The binder, a nanobody, covered a surface of the Barnesiella ribonuclease P protein component where a helix met several strands. Hydrophobic side chains lay there among exposed backbone groups and positively charged residues.

Target sequence: MNDHKLPKNEKLCSRTAIDRLFAEGSSFIVYPIRVVYRIDDSESAPPRFFINIPKRNFKRAVKRVYLRRRIREAYRLNKQILTEPLSRQSRTAHLAFLYLDKNLNDFHFIEKKVVEILERLARKIESQQTPS

Starting nanobody: QVQLVESGGGLVQAGGSLRLSCAASGFTFSRQNIHWYRQAPGKEREWVAAIYAKNGATHYADSVKGRFTISRDNAKNTVYLQMNSLKPEDTAVYYCNVLIVGPDFDVDDYWGQGTQVTVSA

Structure prediction before any mutation:
């Protein structure tokens, strides 16, 4: 059993989807995390995301794995903040979480920032119910 | 080497105008979305405007909508921010920004050194 595997329906790994996310997506920063996001009306599926820990800031893979796991867990525990409004509107999202700090941060700090990101995304989704 | 160099900041009275420039080099400028951010003293860096490579679409923060205009000149690898009807709350260091996605999906976030804009009452 491979218990470290991400749910496949939540992983953003298609080159085309990732290229589209960065070409068309919006972004904001809740330091130390920048989020790039795109809201999609095409399927009522769970959001898909990936996490970027820049190699130029973290040369050792163990540090990148550390941060990636904490951001992933913070999302997993709190994703309903975003998934519930999206589901109510029959929408989904593609997300990238980009870690900006050159230092490690503990889980509690990371979770607080991920929750703030999810709350801001939920507000943006609710404000977009009326086509602009 | 990716470089972003902002210029055009200065001191201006409320109601005045400034035009910021961002000269870019070291990447394929015409294919990248370019952002302006700003950071006021004691505050987090906040997004101001973006211009997208596809279609040239422009987007603005609510606080600047109608007063600021972002534009780009692909021949000169330069992005501009025309700032009109300036208010003291627009006082900040203004930064140009690009996100570049590498071949292995490692994403690099590049920033200029910033240019100071000060709006006096």
């Amino acid at each position: 059993m491979n218990d470290h595997k991400l749910p496949k329906n939540e992983k953003l790994c298609s080159r085309t989807a990732i290229d589209r996310l960065f070409a068309e997506g919006s972004s904001f920063i809740v330091y130390p995390i920048r989020v790039v996001y795109r809201i999609d009306d095409s399927e009522s599926a769970p959001p898909r995301f990936f996490i970027n820990i820049p190699k130029r800031n973290f040369k050792r893979a163990v540090k990148r794995v550390y941060l990636r796991r904490r951001i992933r867990e913070a999302y997993r525990l709190n994703k309903q903040i975003l998934t519930e409004p999206l589901s109510r509107q029959s929408r989904t999202a593609h997300l990238a979480f980009l870690y900006l700090d050159k230092n490690l941060n503990d889980f509690h700090f990371i979770e607080k920032k991920v929750v703030e990101i999810l709350e801001r995304l939920a507000r943006k989704i609710e404000s977009q119910q009326t086509p602009s | 080497q990716v470089q972003l160099v902002e210029s055009g900041g200065g001191l201006v009275q409320a109601g005045g105008s400034l035009r910021l420039s961002c000269a870019a080099s070291g990447f394929t400028f015409s294919r990248q979305n370019i952002h302006w951010y700003r950071q006021a003293p004691g505050k987090e860096r906040e997004w101001v405007a973006a211009i997208y490579a596809k279609n040239g679409a422009t987007h603005y923060a609510d606080s600047v909508k109608g007063r600021f205009t972002i534009s780009r000149d692909n021949a000169k690898n330069t992005v501009y921010l025309q700032m009109n009807s300036l208010k003291p709350e627009d006082t900040a260091v203004y930064y140009c920004n690009v996100l570049i996605v590498g071949p292995d999906f490692d994403v690099d976030d590049y920033w200029g050194q910033g240019t100071q804009v000060t709006v006096s009452a």

All structures and binding effects described here were computed, and none was measured. Numbering runs sequentially along each chain and follows no antibody scheme. Each variant was made from, and compared with, the baseline, the best design up to that point.

## Variant 1: positions 52 and 105

The nanobody's mutations were Y to Q at position 52 in CDR2 and F to G at 105 in CDR3. The tyrosine had packed against target A23, E24 and G25, hydrogen-bonding to the G25 backbone, while the phenylalanine lay against target R15 and I18. The variant ranked far worse. Glutamine kept only the A23 packing, glycine lost both of the ring's contacts, and binder K54 lost its salt bridge to target E24. Removing two rings probably left too much surface uncovered.

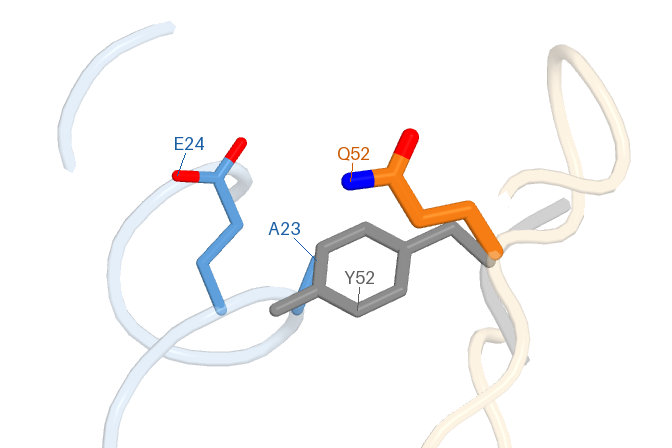
Y to Q at 52 near target A23 and E24, with the old binder overlaid on the new pose: old side chain gray, new one orange, target residues blue. Only one of the repeated predictions is pictured each time, with dashes for its possible hydrogen bonds; the discussion ignores those that don't recur across predictions.

## Variant 2: position 107

V to A at position 107 shortened a CDR3 side chain nestled among target F22, F50, N52 and L98. This alone was predicted to weaken binding greatly, and no reliable pose emerged. Alanine was probably too small to fill this largely hydrophobic pocket.

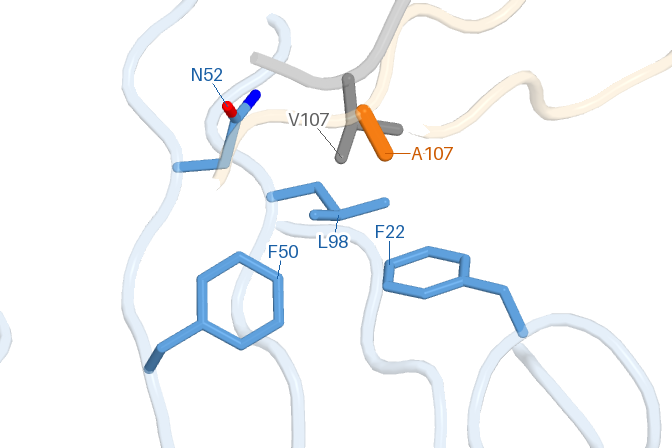
V to A at 107, overlaid on the earlier pose, with target F22, F50, N52 and L98.

## Variant 3: positions 108 and 109

D to F at position 108 and D to E at 109 altered CDR3 aspartates that formed salt bridges with target R56 and R34, respectively. The predicted effect was strongly negative. Glutamate kept the R34 bridge but lost a backbone hydrogen bond to R56, and phenylalanine found no stable partner. Losing the hold on R56 was a plausible cause.

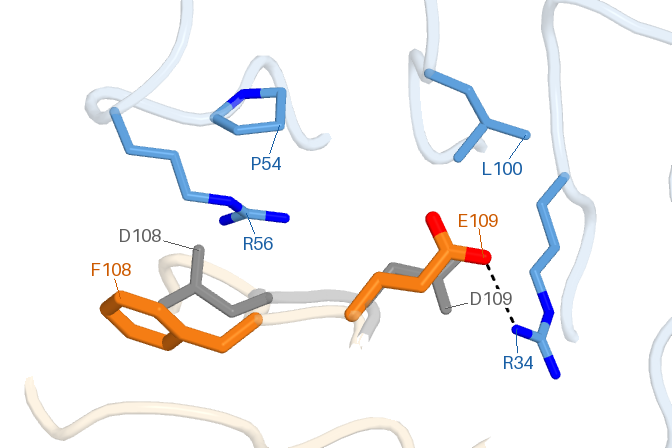
D to F at 108 and D to E at 109, with target R34 and R56.

## Variant 4: positions 52, 57, 105 and 107

This variant combined Y to D at position 52, A to I at 57, F to G at 105 and V to A at 107. The CDR2 alanine had no lasting target contact, whereas the others packed against the helix or pocket. It ranked far worse and could not be placed with confidence. Alanine at 107, already costly alone, may have sufficed.

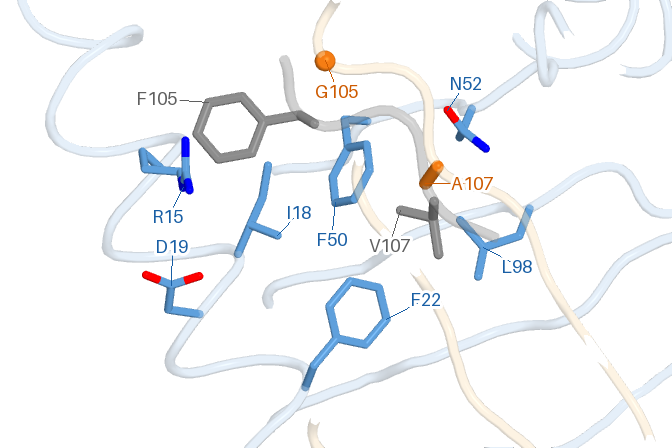
V to A at 107 and F to G at 105, with target R15, I18, F22 and F50.

## Variant 5: position 103

P to A at position 103 changed a CDR3 residue whose backbone hydrogen-bonded to target R15. The ranking was essentially unchanged, and the baseline stayed. Alanine made the same bond, suggesting that the proline ring was dispensable.

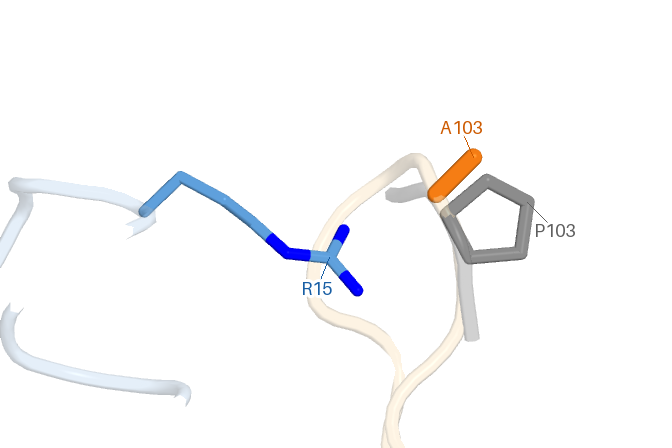
P to A at 103 beside target R15.

## Variant 6: positions 52 and 103

Y to F at position 52 removed the hydroxyl from the residue bonded to the target's G25 backbone, and P to E at 103 put an acid on the backbone that held target R15. The pair was predicted to weaken binding. The R15 bond survived, but phenylalanine packed only against E24. The missing hydroxyl was the likelier cause, although it was not tested alone.

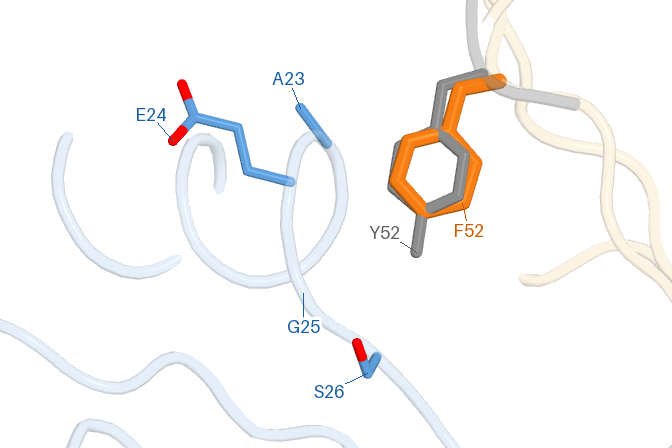
Y to F at 52, with target A23, E24, G25 and S26.

## Variant 7: positions 102 and 105

In CDR3, G to R at position 102 replaced a residue that only grazed target R15, and F to L at 105 replaced the ring against R15 and I18. The variant ranked better and became the baseline. Leucine preserved the packing, while the new arginine hydrogen-bonded to R15 through its backbone. The loop may have fitted the helix more closely, but the two contributions could not be separated.

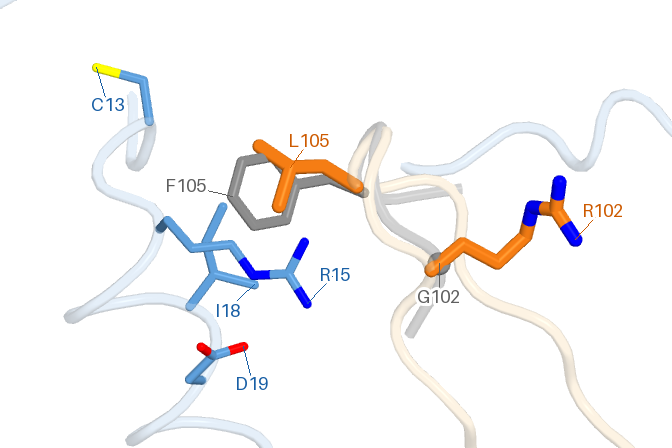
G to R at 102 and F to L at 105, with target R15, I18 and D19.

## Variant 8: positions 52, 106, 107 and 109

The mutations were Y to W at position 52, D to A at 106, V to T at 107 and D to L at 109. The old residues had, respectively, bonded to the target's G25 backbone, bonded to its K55 backbone, filled the pocket and paired with its R34. Binding was predicted to be much weaker, with no dependable pose. Polar partners were removed just as a hydroxyl was introduced at the pocket position, and either could have mattered.

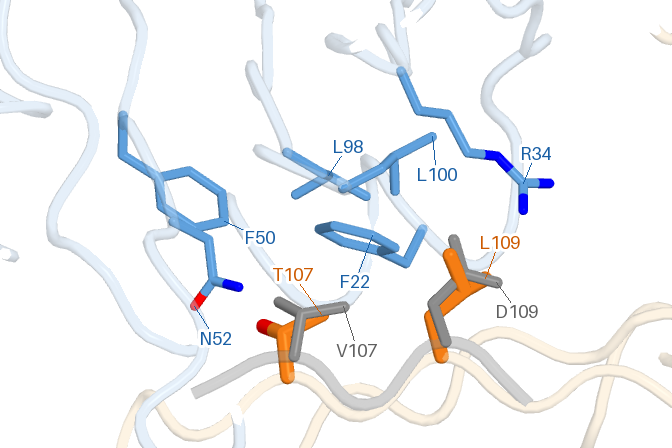
V to T at 107 and D to L at 109, overlaid on the earlier pose, with target F22, R34 and F50.

## Variant 9: positions 32, 35, 103 and 109

Q to Y at position 32 and H to D at 35 changed CDR1, alongside P to A at 103 and D to N at 109. The glutamine had no steady partner, the histidine brushed target R34, the proline's backbone held target R15, and the aspartate formed a salt bridge with R34. The predicted effect was positive, and all four were carried forward.

Asparagine hydrogen-bonded to R34, so a charge at 109 appeared unnecessary. The new aspartate lay marginally against target S27 and R34, where its charge may have helped. The tyrosine made no lasting contact, and binder V107 lost a backbone bond to target N52, so the contacts did not clearly explain the gain.

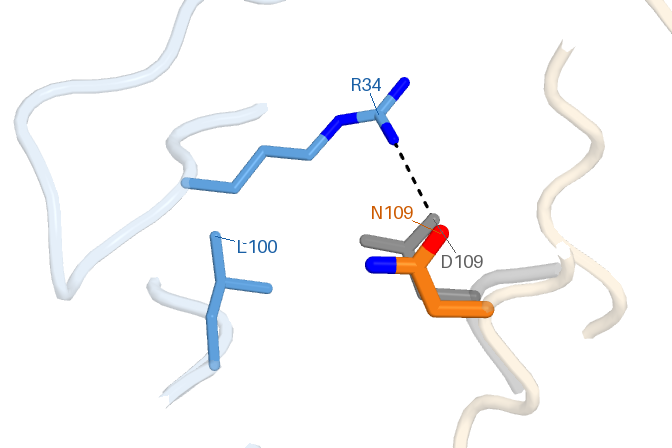
D to N at 109, with target R34 and L100.

## Variant 10: positions 101, 104, 108 and 110

CDR3 received V to D at position 101, D to P at 104, D to Q at 108 and Y to I at 110. The valine had packed against target F22 and bonded to R15 through its backbone, the aspartates paired with target K55 and R56, and the tyrosine skimmed R56. This variant ranked far worse. Both salt bridges disappeared, as did the backbone bonds from positions 101 to 103 to R15. The new aspartate also sat near target D19, where like charges probably repelled.

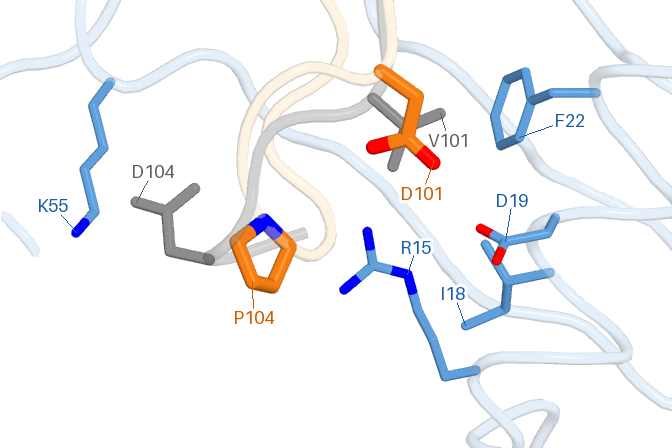
V to D at 101 and D to P at 104, with target R15, D19, F22 and K55.

## Variant 11: position 97

N to Q at position 97 lengthened a residue at the base of CDR3 that hydrogen-bonded to target R34. The predicted effect was strongly negative. Glutamine still made the bond, so the contacts gave no explanation, though the extra methylene may have crowded the site.

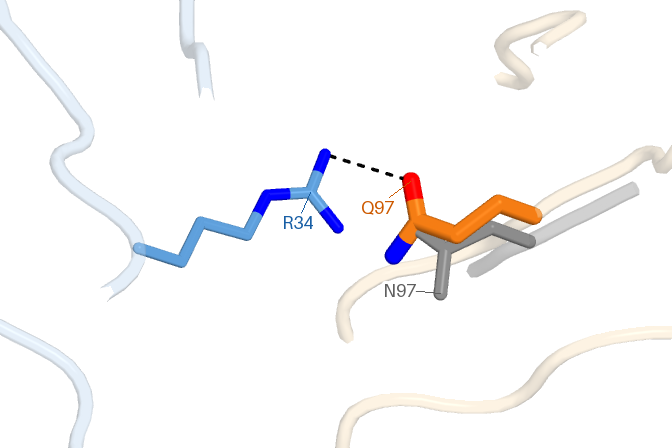
N to Q at 97 beside target R34.

## Variant 12: position 99

L to V at position 99 shortened a CDR3 side chain packed against target F22, R34 and L98. It was predicted to weaken binding sharply. Valine reached only F22, and binder D106 lost a hydrogen bond to target N52. New contacts from binder positions 107 and 109 did not compensate, suggesting that leucine's reach mattered.

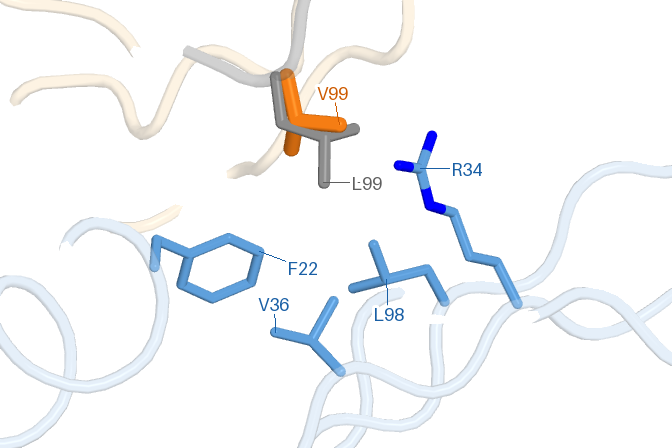
L to V at 99, with target F22, R34, V36 and L98.

## Variant 13: position 97

N to S at position 97 shortened the residue hydrogen-bonded to target R34. The mutation was predicted to strengthen binding and joined the baseline. Serine kept the bond, and binder W111 now packed against R34. Together with the glutamine result, this suggested a tight space in which a smaller polar group let its neighbours close in.

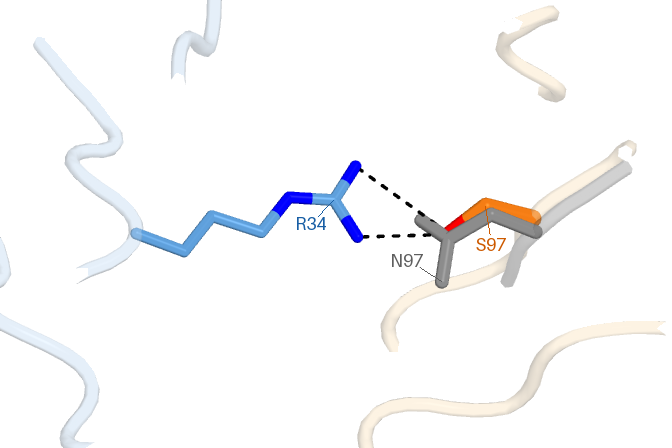
N to S at 97 beside target R34.

## Variant 14: positions 99, 101, 107 and 109

The mutations were L to K at position 99, V to E at 101, V to M at 107 and N to Y at 109. The first three sites had packed around target F22, and the last bonded to target R34. The variant ranked far worse, and its pose was uncertain. Placing charges against a hydrophobic patch was a likely liability.

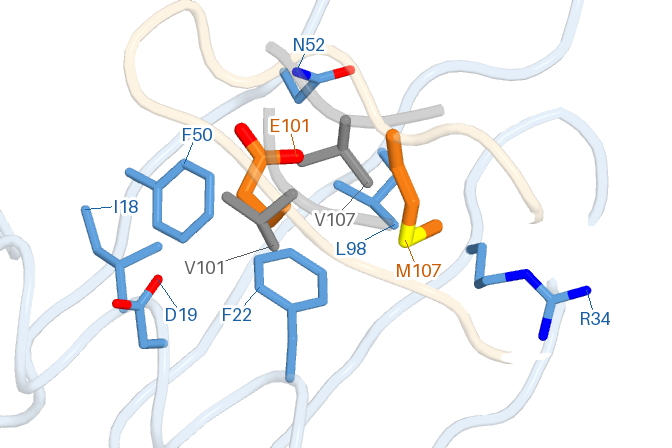
V to M at 107 and V to E at 101, with target I18, D19, F22 and F50.

## Variant 15: positions 99, 102, 105 and 109

L to V at position 99 came with R to P at 102, L to G at 105 and N to R at 109. The leucines had covered hydrophobic residues including target F22 and I18, while positions 102 and 109 bonded to target R15 and R34. The predicted effect was strongly negative, with no trustworthy pose. Valine at 99 had been damaging alone, and arginine at 109 may have added repulsion from R34.

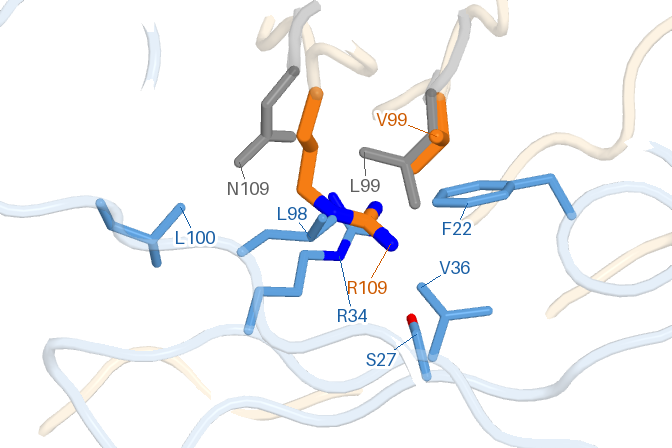
L to V at 99 and N to R at 109, overlaid on the earlier pose, with target F22, R34 and L98.

## Variant 16: positions 99, 101, 106 and 107

This variant carried L to S at position 99, V to N at 101, D to E at 106 and V to Y at 107. The aspartate had bonded to target N52 and the K55 backbone, and the others surrounded target F22. Predicted binding weakened greatly, and no convincing pose was found. Polar groups probably covered F22 poorly, and tyrosine may have overfilled the pocket.

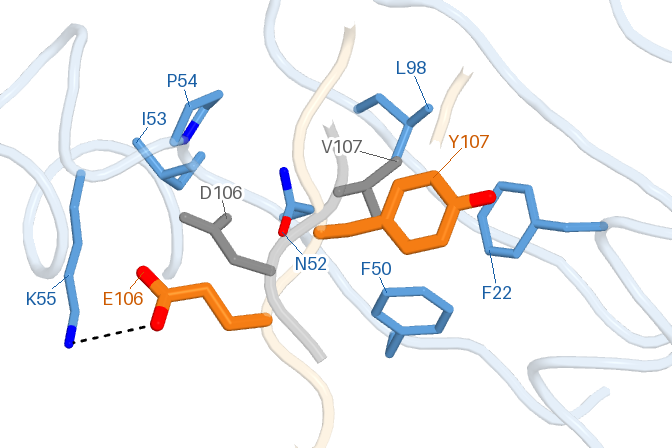
V to Y at 107 and D to E at 106, with target F22, F50, N52 and K55.

## Variant 17: positions 35, 52, 103 and 107

The mutations were D to T at position 35, Y to S at 52, A to K at 103 and V to E at 107. In the baseline these sites bonded to target S27, to G25 and S26, and to R15, while the valine occupied the pocket. The variant ranked far worse and yielded no reliable pose. The cost of burying glutamate in the pocket was one plausible reason.

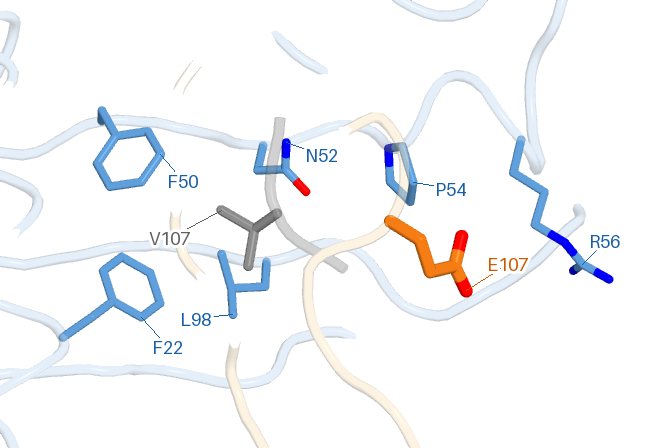
V to E at 107, overlaid on the earlier pose, with target F22, F50, N52 and L98.

## The resulting design

Variant 13 was the best overall and ranked far better than the start, with a confidently predicted interface. It carried binder Y32, D35, S97, R102, A103, L105 and N109.

Final nanobody: QVQLVESGGGLVQAGGSLRLSCAASGFTFSRYNIDWYRQAPGKEREWVAAIYAKNGATHYADSVKGRFTISRDNAKNTVYLQMNSLKPEDTAVYYCSVLIVRADLDVDNYWGQGTQVTVSA

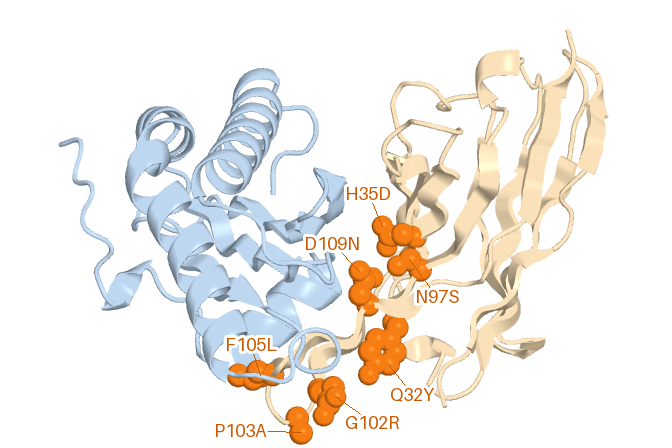
The final complex, with the target pale blue, the binder pale orange and the changed side chains as orange spheres.

## What the predictions favored

The predictions favored well-fitted aliphatic side chains around target F22. Binder L99 and V107 had the clearest support, since shortening either alone was very costly. Binder V101 and L105 extended this cover to target I18.

At target R34, a small polar residue at binder position 97 was preferred, serine over asparagine over glutamine. Binder Y37, N109 and W111 completed that site. Target R15 was held by the binder's backbone at 101 to 103, with proline or alanine serving about equally at 103.

At the rim, the favored designs kept binder Y52 against target E24 to S26, K54 paired with target E24, and aspartates at 104, 106 and 108 by the target's K55 and R56 loop. This evidence came from combined mutations and was less decisive. On the same basis, the predictions argued against charged or polar groups around F22, an acid beside target D19, and glycine at binder position 105.